# Substitutions in a minibinder against a type 1 glutamine amidotransferase-like protein

The starting design, an 85-residue minibinder, lay against its target through its first helix and first strand. The target was a type 1 glutamine amidotransferase-like domain-containing protein from Acholeplasmataceae. All structures and binding outcomes described here were computed, not measured.

Target: MINILVSRKSKLLESQMISKIKPMIQPNDKVAILGFSFFEKQIKDKDDWEKYYGVNSEYHNDCELIFTQLGVKKENIVWLNYFSSTKEELIETLSESQILFLPGGAPDEMMERIHEKEITETLEQFNGLIIGSSAGAMIQFNYFHISKDNDYKAFNICDGLGYLKDFSIEVHYKRKKVQKSGMKKASKIFKRDVYILPDDAAIICQNGQITLIDGARKIYHKGKKI

Starting design: MSSSSERSFSLSELLALLSAILEALDEDDDDDISVHFRGVSFIIRNAKFFDDFGDLLFVFNPSRGRPSYMNPAQLLRYFRRYSRR

Structure prediction before any mutation:
């Protein structure tokens, strides 16, 4: 299992990221894109979902570009549609796929939708290349925090998919007071190291090794700010 | 993969998480903590305006629309009901 954490999906198109990730991918690998991360206030039904994620949308084209540049055939990129996909279709596509992409958005709502569709165990048992942007990076942990921002009026703690357990991340780190406070709380509650993940950064987890790329770095070590 | 991830989300792990949250609230007087646990969402804060501070919690489940106040023992019983489901 390989876990890739970014704050912005555009990071995956950088030449150094392509060089690191492309060797992890086989020519006939299938990608499942979990279209579950949207905010309810922005996507309320199937028509909204198609506008934002559907064929010819900006988001859809960006994901297509990312995975084709990584060596995946266009026909092997499959979107999982929260509104139209059945539980059986979700499970089948996930079982056939070697790559899982977890998009950005609302990580708490994404987890709620995963539980609602009864695919939690299927996702927890996924063993391949797992790439997540923002919310999709956050839900890869057994527990994660959400620092206060424009969308979250309080500090949040959520259960996640449990691929990663030994550290916490602060996505979109921009040195804001609410983010520094959130990391301090996460350090005390989870009793584990905390890393920042600025918009230009990435973290790769493979074989128990953490590779920090560009602006990614540890801020809390054993509960202590460093 | 096994069901060990579901077993790792046991009652004992929940109690450890709650203990860690209560400890953090004692160190940070003003913050609400929103908790999402097995499809249940609630808010925890110190309810200092009524009592001796770190032992009384404000609990809000948005699905019910009404806040509740609980001591740690009451909160534990509340979660035990959900863990049986």
């Amino acid at each position: 299992m390989i876990n890739i954490l970014v704050s912005r999906k555009s990071k995956l198109l950088e030449s150094q990221m392509i060089s690191k990730i492309k060797p992890m991918i086989q020519p006939n690998d299938k990608v499942a894109i979990l279209g579950f991360s949207f905010f309810e206030k922005q996507i309320k039904d199937k028509d909204d979902w198609e506008k934002y994620y559907g064929v010819n949308s900006e988001y859809h084209n960006d994901c297509e570009l990312i995975f084709t540049q990584l060596g995946v055939k266009k026909e092997n990129i499959v979107w999982l549609n929260y509104f139209s996909s059945t539980k059986e279709e979700l499970i089948e596509t996930l079982s056939e796929s070697q790559i899982l992409f977890l998009p950005g958005g609302a990580p708490d709502e994404m987890m709620e939708r995963i539980h609602e569709k009864e695919i939690t165990e299927t996702l927890e048992q996924f063993n391949g290349l797992i790439i997540g942007s923002s919310a999709g990076a956050m839900i890869q942990f057994n527990y994660f925090h959400i620092s206060k921002d424009n969308d979250y009026k309080a500090f949040n703690i959520c259960d996640g998919l449990g691929y990663l357990k030994d550290f916490s991340i602060e996505v979109h780190y921009k040195r804001k007071k609410v983010q520094k406070s959130g990391m301090k709380k996460a350090s005390k509650i989870f009793k584990r190291d905390v890393y920042i993940l600025p918009d230009d950064a990435a973290i790769i987890c493979q074989n128990g090794q953490i590779t920090l790329i560009d602006g990614a770095r540890k801020i809390y070590h054993k509960g202590k700010k460093i | 993969m096994s069901s060990s991830s579901e077993r790792s989300f046991s009652l004992s792990e929940l109690l450890a998480l709650l203990s860690a949250i209560l400890e953090a609230l004692d160190e940070d007087d003003d913050d609400d903590i929103s908790v999402h646990f097995r499809g249940v969402s609630f808010i925890i804060r110190n309810a200092k305006f009524f009592d001796d501070f770190g032992d009384l919690l404000f609990v809000f489940n948005p699905s019910r629309g009404r806040p509740s106040y609980m001591n740690p023992a009451q909160l534990l019983r509340y979660f035990r009901r959900y863990s049986r489901r």

On strand 1, the binder's S34 and H36 formed backbone hydrogen bonds with target F155, I157 and D159, while I33 rested against F155 and I157. From helix 1, L17 touched target Y143, I21 met I157, and A20 and A24 leaned on I189. The binder's acidic E23, E27, D28 and D31 formed salt bridges with the target's K185, K188 and K191.

Each candidate was made from, and compared with, the best design so far, called the current lead.

## Strand 1 and nearby positions

The first candidate, F9Y+R38A, ranked worse than the starting design. In the binder's loops, F9 had made no steady contact and R38 had only grazed target D159. The candidate had no reliable pose, so neither substitution could be singled out.

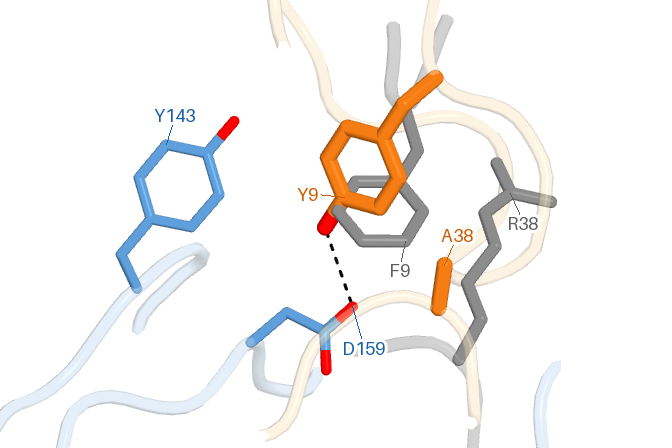
F9Y+R38A near target Y143 and D159, with old side chains in gray, new ones in orange and target residues in blue. Throughout, dashed lines are the polar contacts of just the one model drawn; the description keeps to bonds found in a majority of the models.

H36N was predicted to improve binding and became the current lead. The histidine on strand 1 had touched target D108, N156 and C158 and hydrogen-bonded to N156. Asparagine kept the backbone bonds to I157 and D159 but bonded to E112 through its side chain, and binder I21 gained contact with I189. A compact amide, able to donate a hydrogen bond to a carboxylate, may have suited this acidic spot better than a ring.

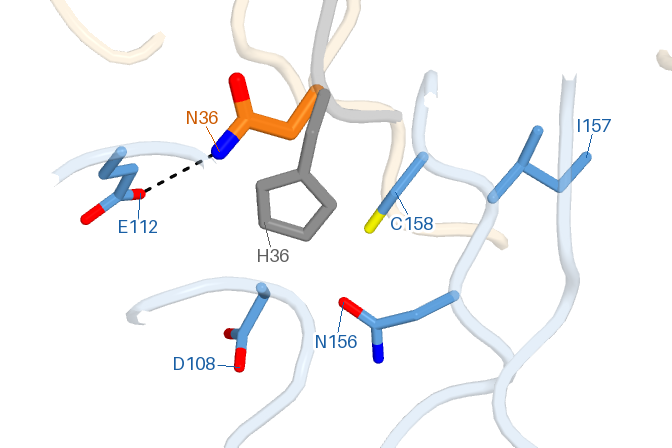
H36N with target D108, E112, N156, I157 and C158.

For E23R+R38Y, the predicted effect was strongly negative. E23 on helix 1 had only brushed target K191, while R38 had lain against D159 with a backbone hydrogen bond. No dependable pose emerged. Both substitutions plausibly worsened the charge match, one adding an arginine near a lysine and the other removing one near an aspartate.

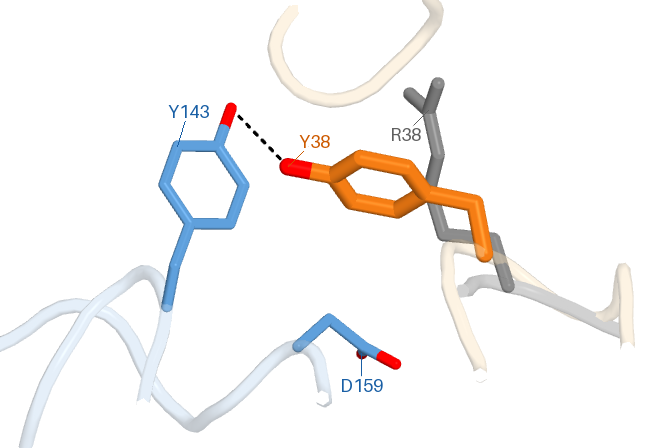
R38Y with target Y143 and D159.

## Helix 2 and the preceding loop

R84L, on helix 2, was predicted to impair binding. Neither arginine nor leucine touched the target steadily, so the contacts offered no explanation.

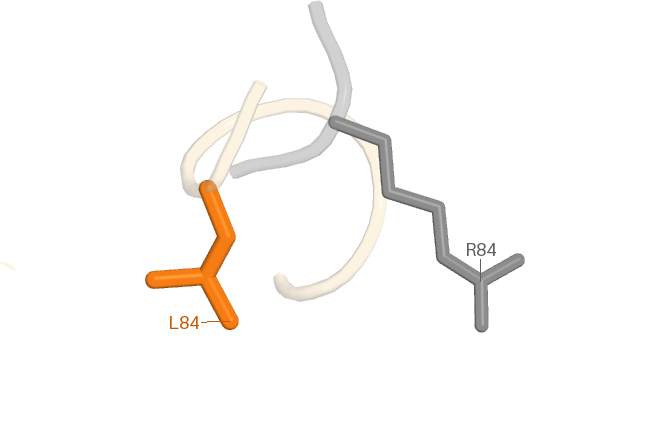
R84L, with the old binder laid onto the new pose and no target residue close enough to draw.

The loop substitution N71S ranked worse than the current lead. This position made no steady contact before or after, yet the pose shifted and binder F37 lost its contact with target D159, suggesting an indirect effect.

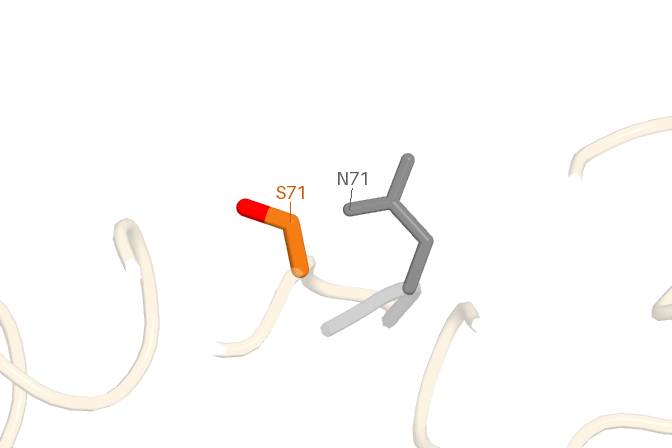
N71S, with the old binder laid onto the new pose and no target residue within drawing range.

## The surface around the target's strands

D32V was predicted to destabilize the complex severely. The aspartate, in the loop before strand 1, had skimmed target A154 and F155. Valine settled against A154, but binder I21 lost I189 and F37 lost D159. The branched, nonpolar side chain may have reshaped the loop at the expense of packing elsewhere.

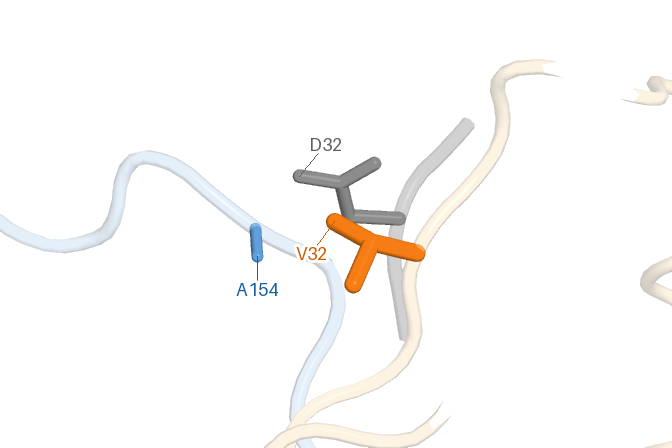
D32V with target A154.

S34V+R38Y ranked worse. On strand 1, valine kept the backbone pairing and the contact with target N156 but, lacking a hydroxyl, lost serine's hydrogen bond to it. Y38 met D159 much as arginine had. The pose shifted, with binder D26 forming a salt bridge to K184 and N36 reaching N156 and C158, but these gains did not rescue the pair.

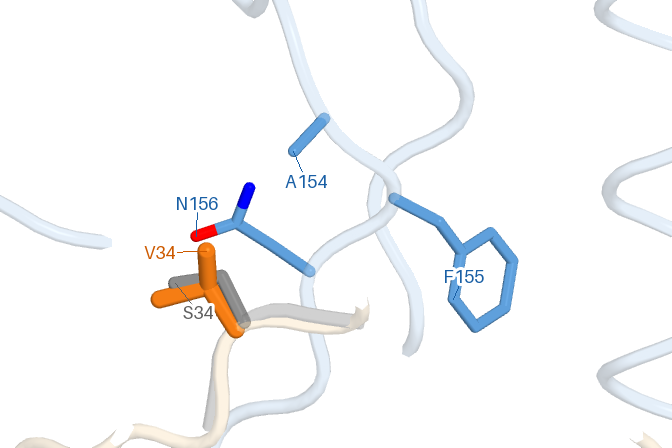
S34V with target A154, F155 and N156.

The predicted effect of F9L was negative. Where phenylalanine had made no steady contact, leucine nestled against target N142 and Y143. The binder's S5, E6 and R7 also reached E124, K165 and G162, respectively. The added contacts left the poorer ranking unexplained.

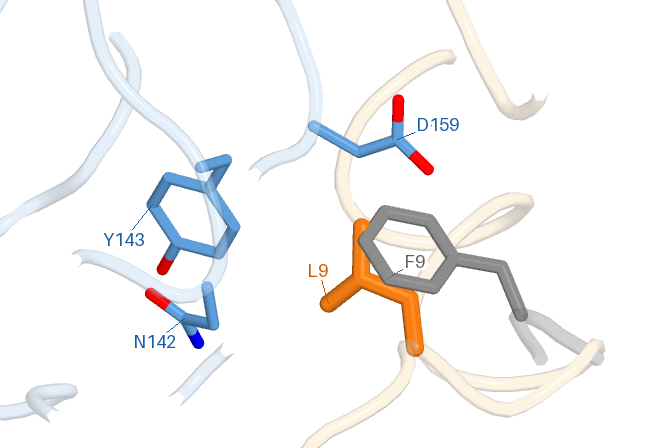
F9L with target N142, Y143 and D159.

## Helix 1 and the acidic loop

A24Y+D28N was predicted to stabilize the complex and was carried forward. On helix 1, A24 had touched only target I189, whereas tyrosine spread across K185, K188 and I189. In the loop, D28 had rested on K185, and asparagine instead hydrogen-bonded to K188.

The pose shifted: binder A20 and I21 left I189, while R7 formed a salt bridge with E124, S8 met G162 and L17 met Y143. An aromatic ring can cover both an isoleucine and the hydrocarbon stems of lysines, which may have helped, although neither substitution was tested alone.

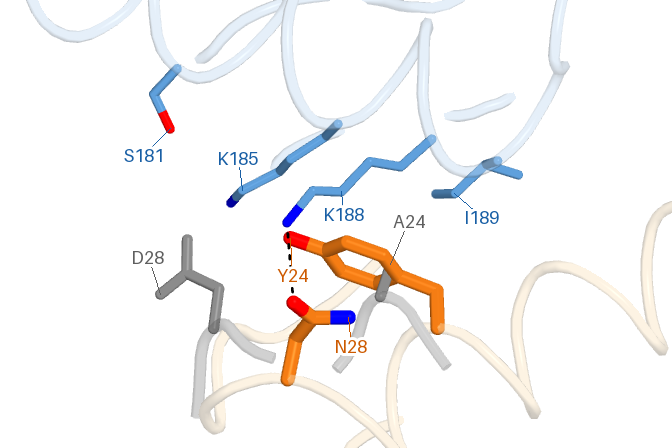
A24Y+D28N with target S181, K185, K188 and I189.

Y24N+D31K ranked far worse. It removed the ring covering target K185, K188 and I189 and reversed the charge of a loop residue that had formed a salt bridge with K148. No trustworthy pose remained. Lost packing, repulsion from the target's lysines, or both could have been responsible.

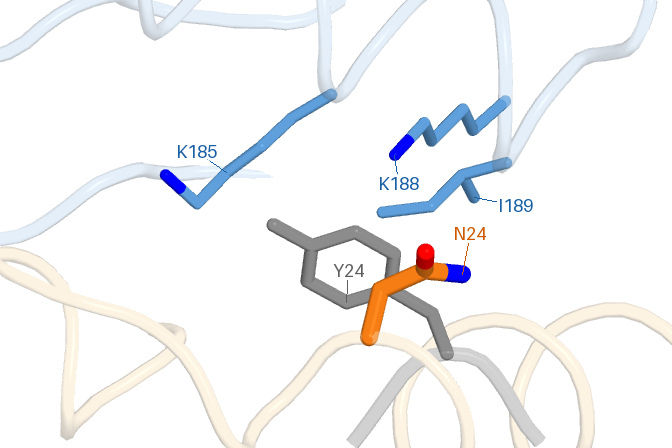
Y24N with target K185, K188 and I189.

## Positions in and around the interface

L75A ranked better and became the current lead. Neither side chain at this helix 2 position contacted the target steadily. Elsewhere, binder E13 gained a hydrogen bond to N142 and A20 returned to I189, while the R7–E124 and D31–K148 salt bridges and the N28–K188 hydrogen bond disappeared. The smaller residue may have altered the binder's internal packing, but the contacts gave no clear cause.

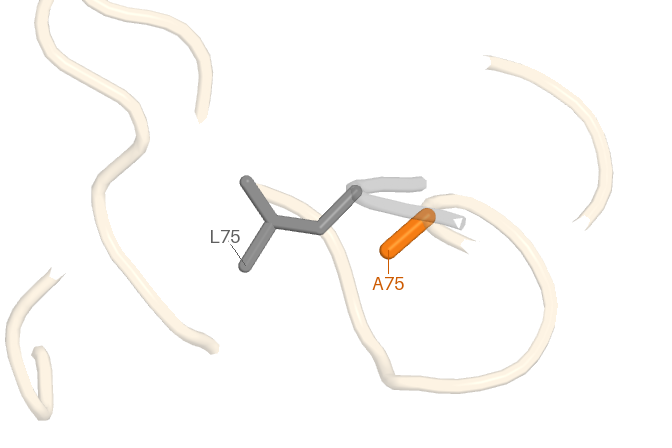
L75A, with no target residue close enough to draw.

I33V+S41R was predicted to impair binding greatly. On strand 1, the shorter valine kept target I157 but lost F155. On strand 2, where serine had made no steady contact, arginine formed salt bridges with D108 and E112. Binder N36 gained C158, but S34 lost its hydrogen bond to N156 and F37 left I157 and C158. The new charge pairs apparently could not offset looser packing along strand 1, though either substitution might have caused it.

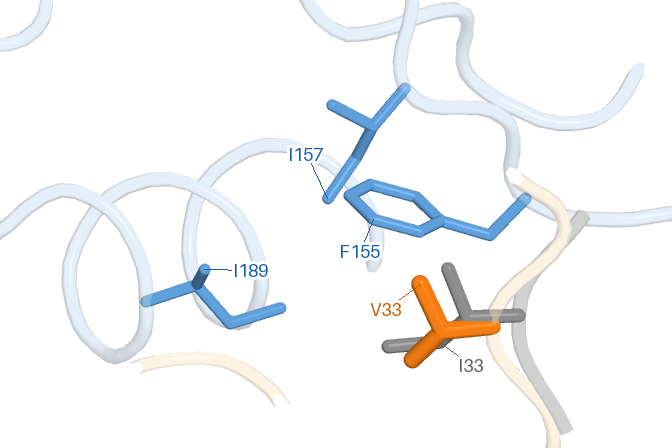
I33V with target F155, I157 and I189.

Tested alone, R38Y had a strongly negative predicted effect. Tyrosine retained the loop's backbone hydrogen bond to target D159 and lay against H115 and D159. Binder N36 pressed against E112, and E13 lost its bond to N142. Every candidate that replaced R38 ranked worse, consistent with a positive charge being useful near D159 even without a steady salt bridge.

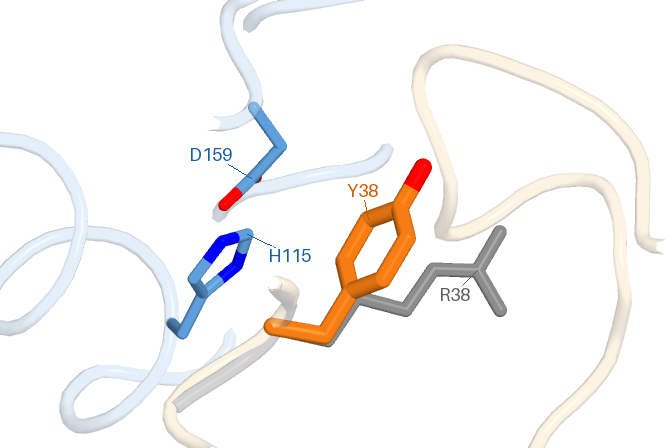
R38Y with target H115 and D159.

S34V alone left predicted binding about unchanged, and the current lead stood. Valine again preserved the backbone pairing while losing the hydrogen bond to target N156. Binder N36 traded E112 for bonds to N156 and the I157 backbone, perhaps compensating, while E13 lost N142 and F37 lost I157. This pointed to R38Y as the likelier liability in the earlier pair, although the lead had since changed.

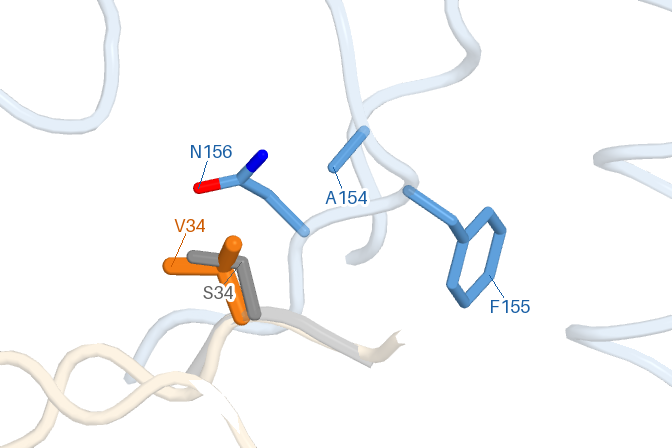
S34V with target A154, F155 and N156.

E13K was predicted to destabilize the complex sharply. On helix 1, glutamate's hydrogen bond to target N142 gave way to a backbone bond with Y143, and the pose shifted. Binder F9 left Y143 and D159 and F37 left I157, while L17 met I157 and both F37 and R38 settled on D159. Since losing the N142 bond had been tolerated with S34V, the charge reversal and rearrangement were the likelier causes.

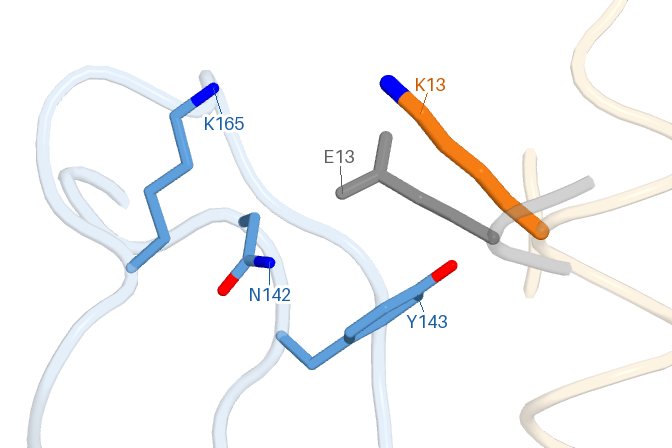
E13K with target N142, Y143 and K165.

## What the predictions favored

The best design combined H36N, A24Y+D28N and L75A. It ranked far better than the start, and its interface was predicted with confidence.

Final design: MSSSSERSFSLSELLALLSAILEYLDENDDDDISVNFRGVSFIIRNAKFFDDFGDLLFVFNPSRGRPSYMNPAQALRYFRRYSRR

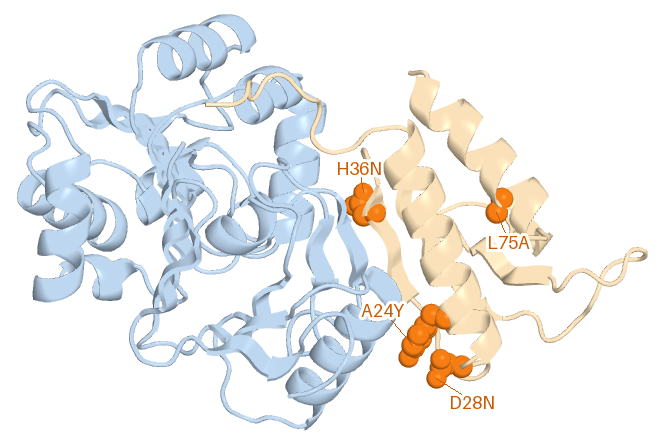
The final complex, with the target in pale blue, the binder in pale orange and side chains that differ from the start as orange spheres.

The predictions favored a binder strand whose backbone paired with target F155, I157 and D159, backed by nonpolar I21, I33 and F37. Binder position 34 accepted serine or valine, position 36 did better with a small amide near E112, and position 38 did best as arginine.

On either side, the favored design placed hydrophobic F9 and L17 against target Y143, and A20 and aromatic Y24 against I189, the tyrosine accompanied by N28. It kept acidic residues at 6, 13 and 31, facing target K165, N142 and K185.

The models argued against lysine at binder position 13, tyrosine at 38, valine at 32 and leucine at 9. Paired substitutions also cautioned against shrinking Y24 or I33 and against adding positive charge opposite the target's lysines. Away from the interface, alanine was favored at 75, while N71 and R84 did better than the replacements tried. Extra contacts alone were a poor guide to predicted binding.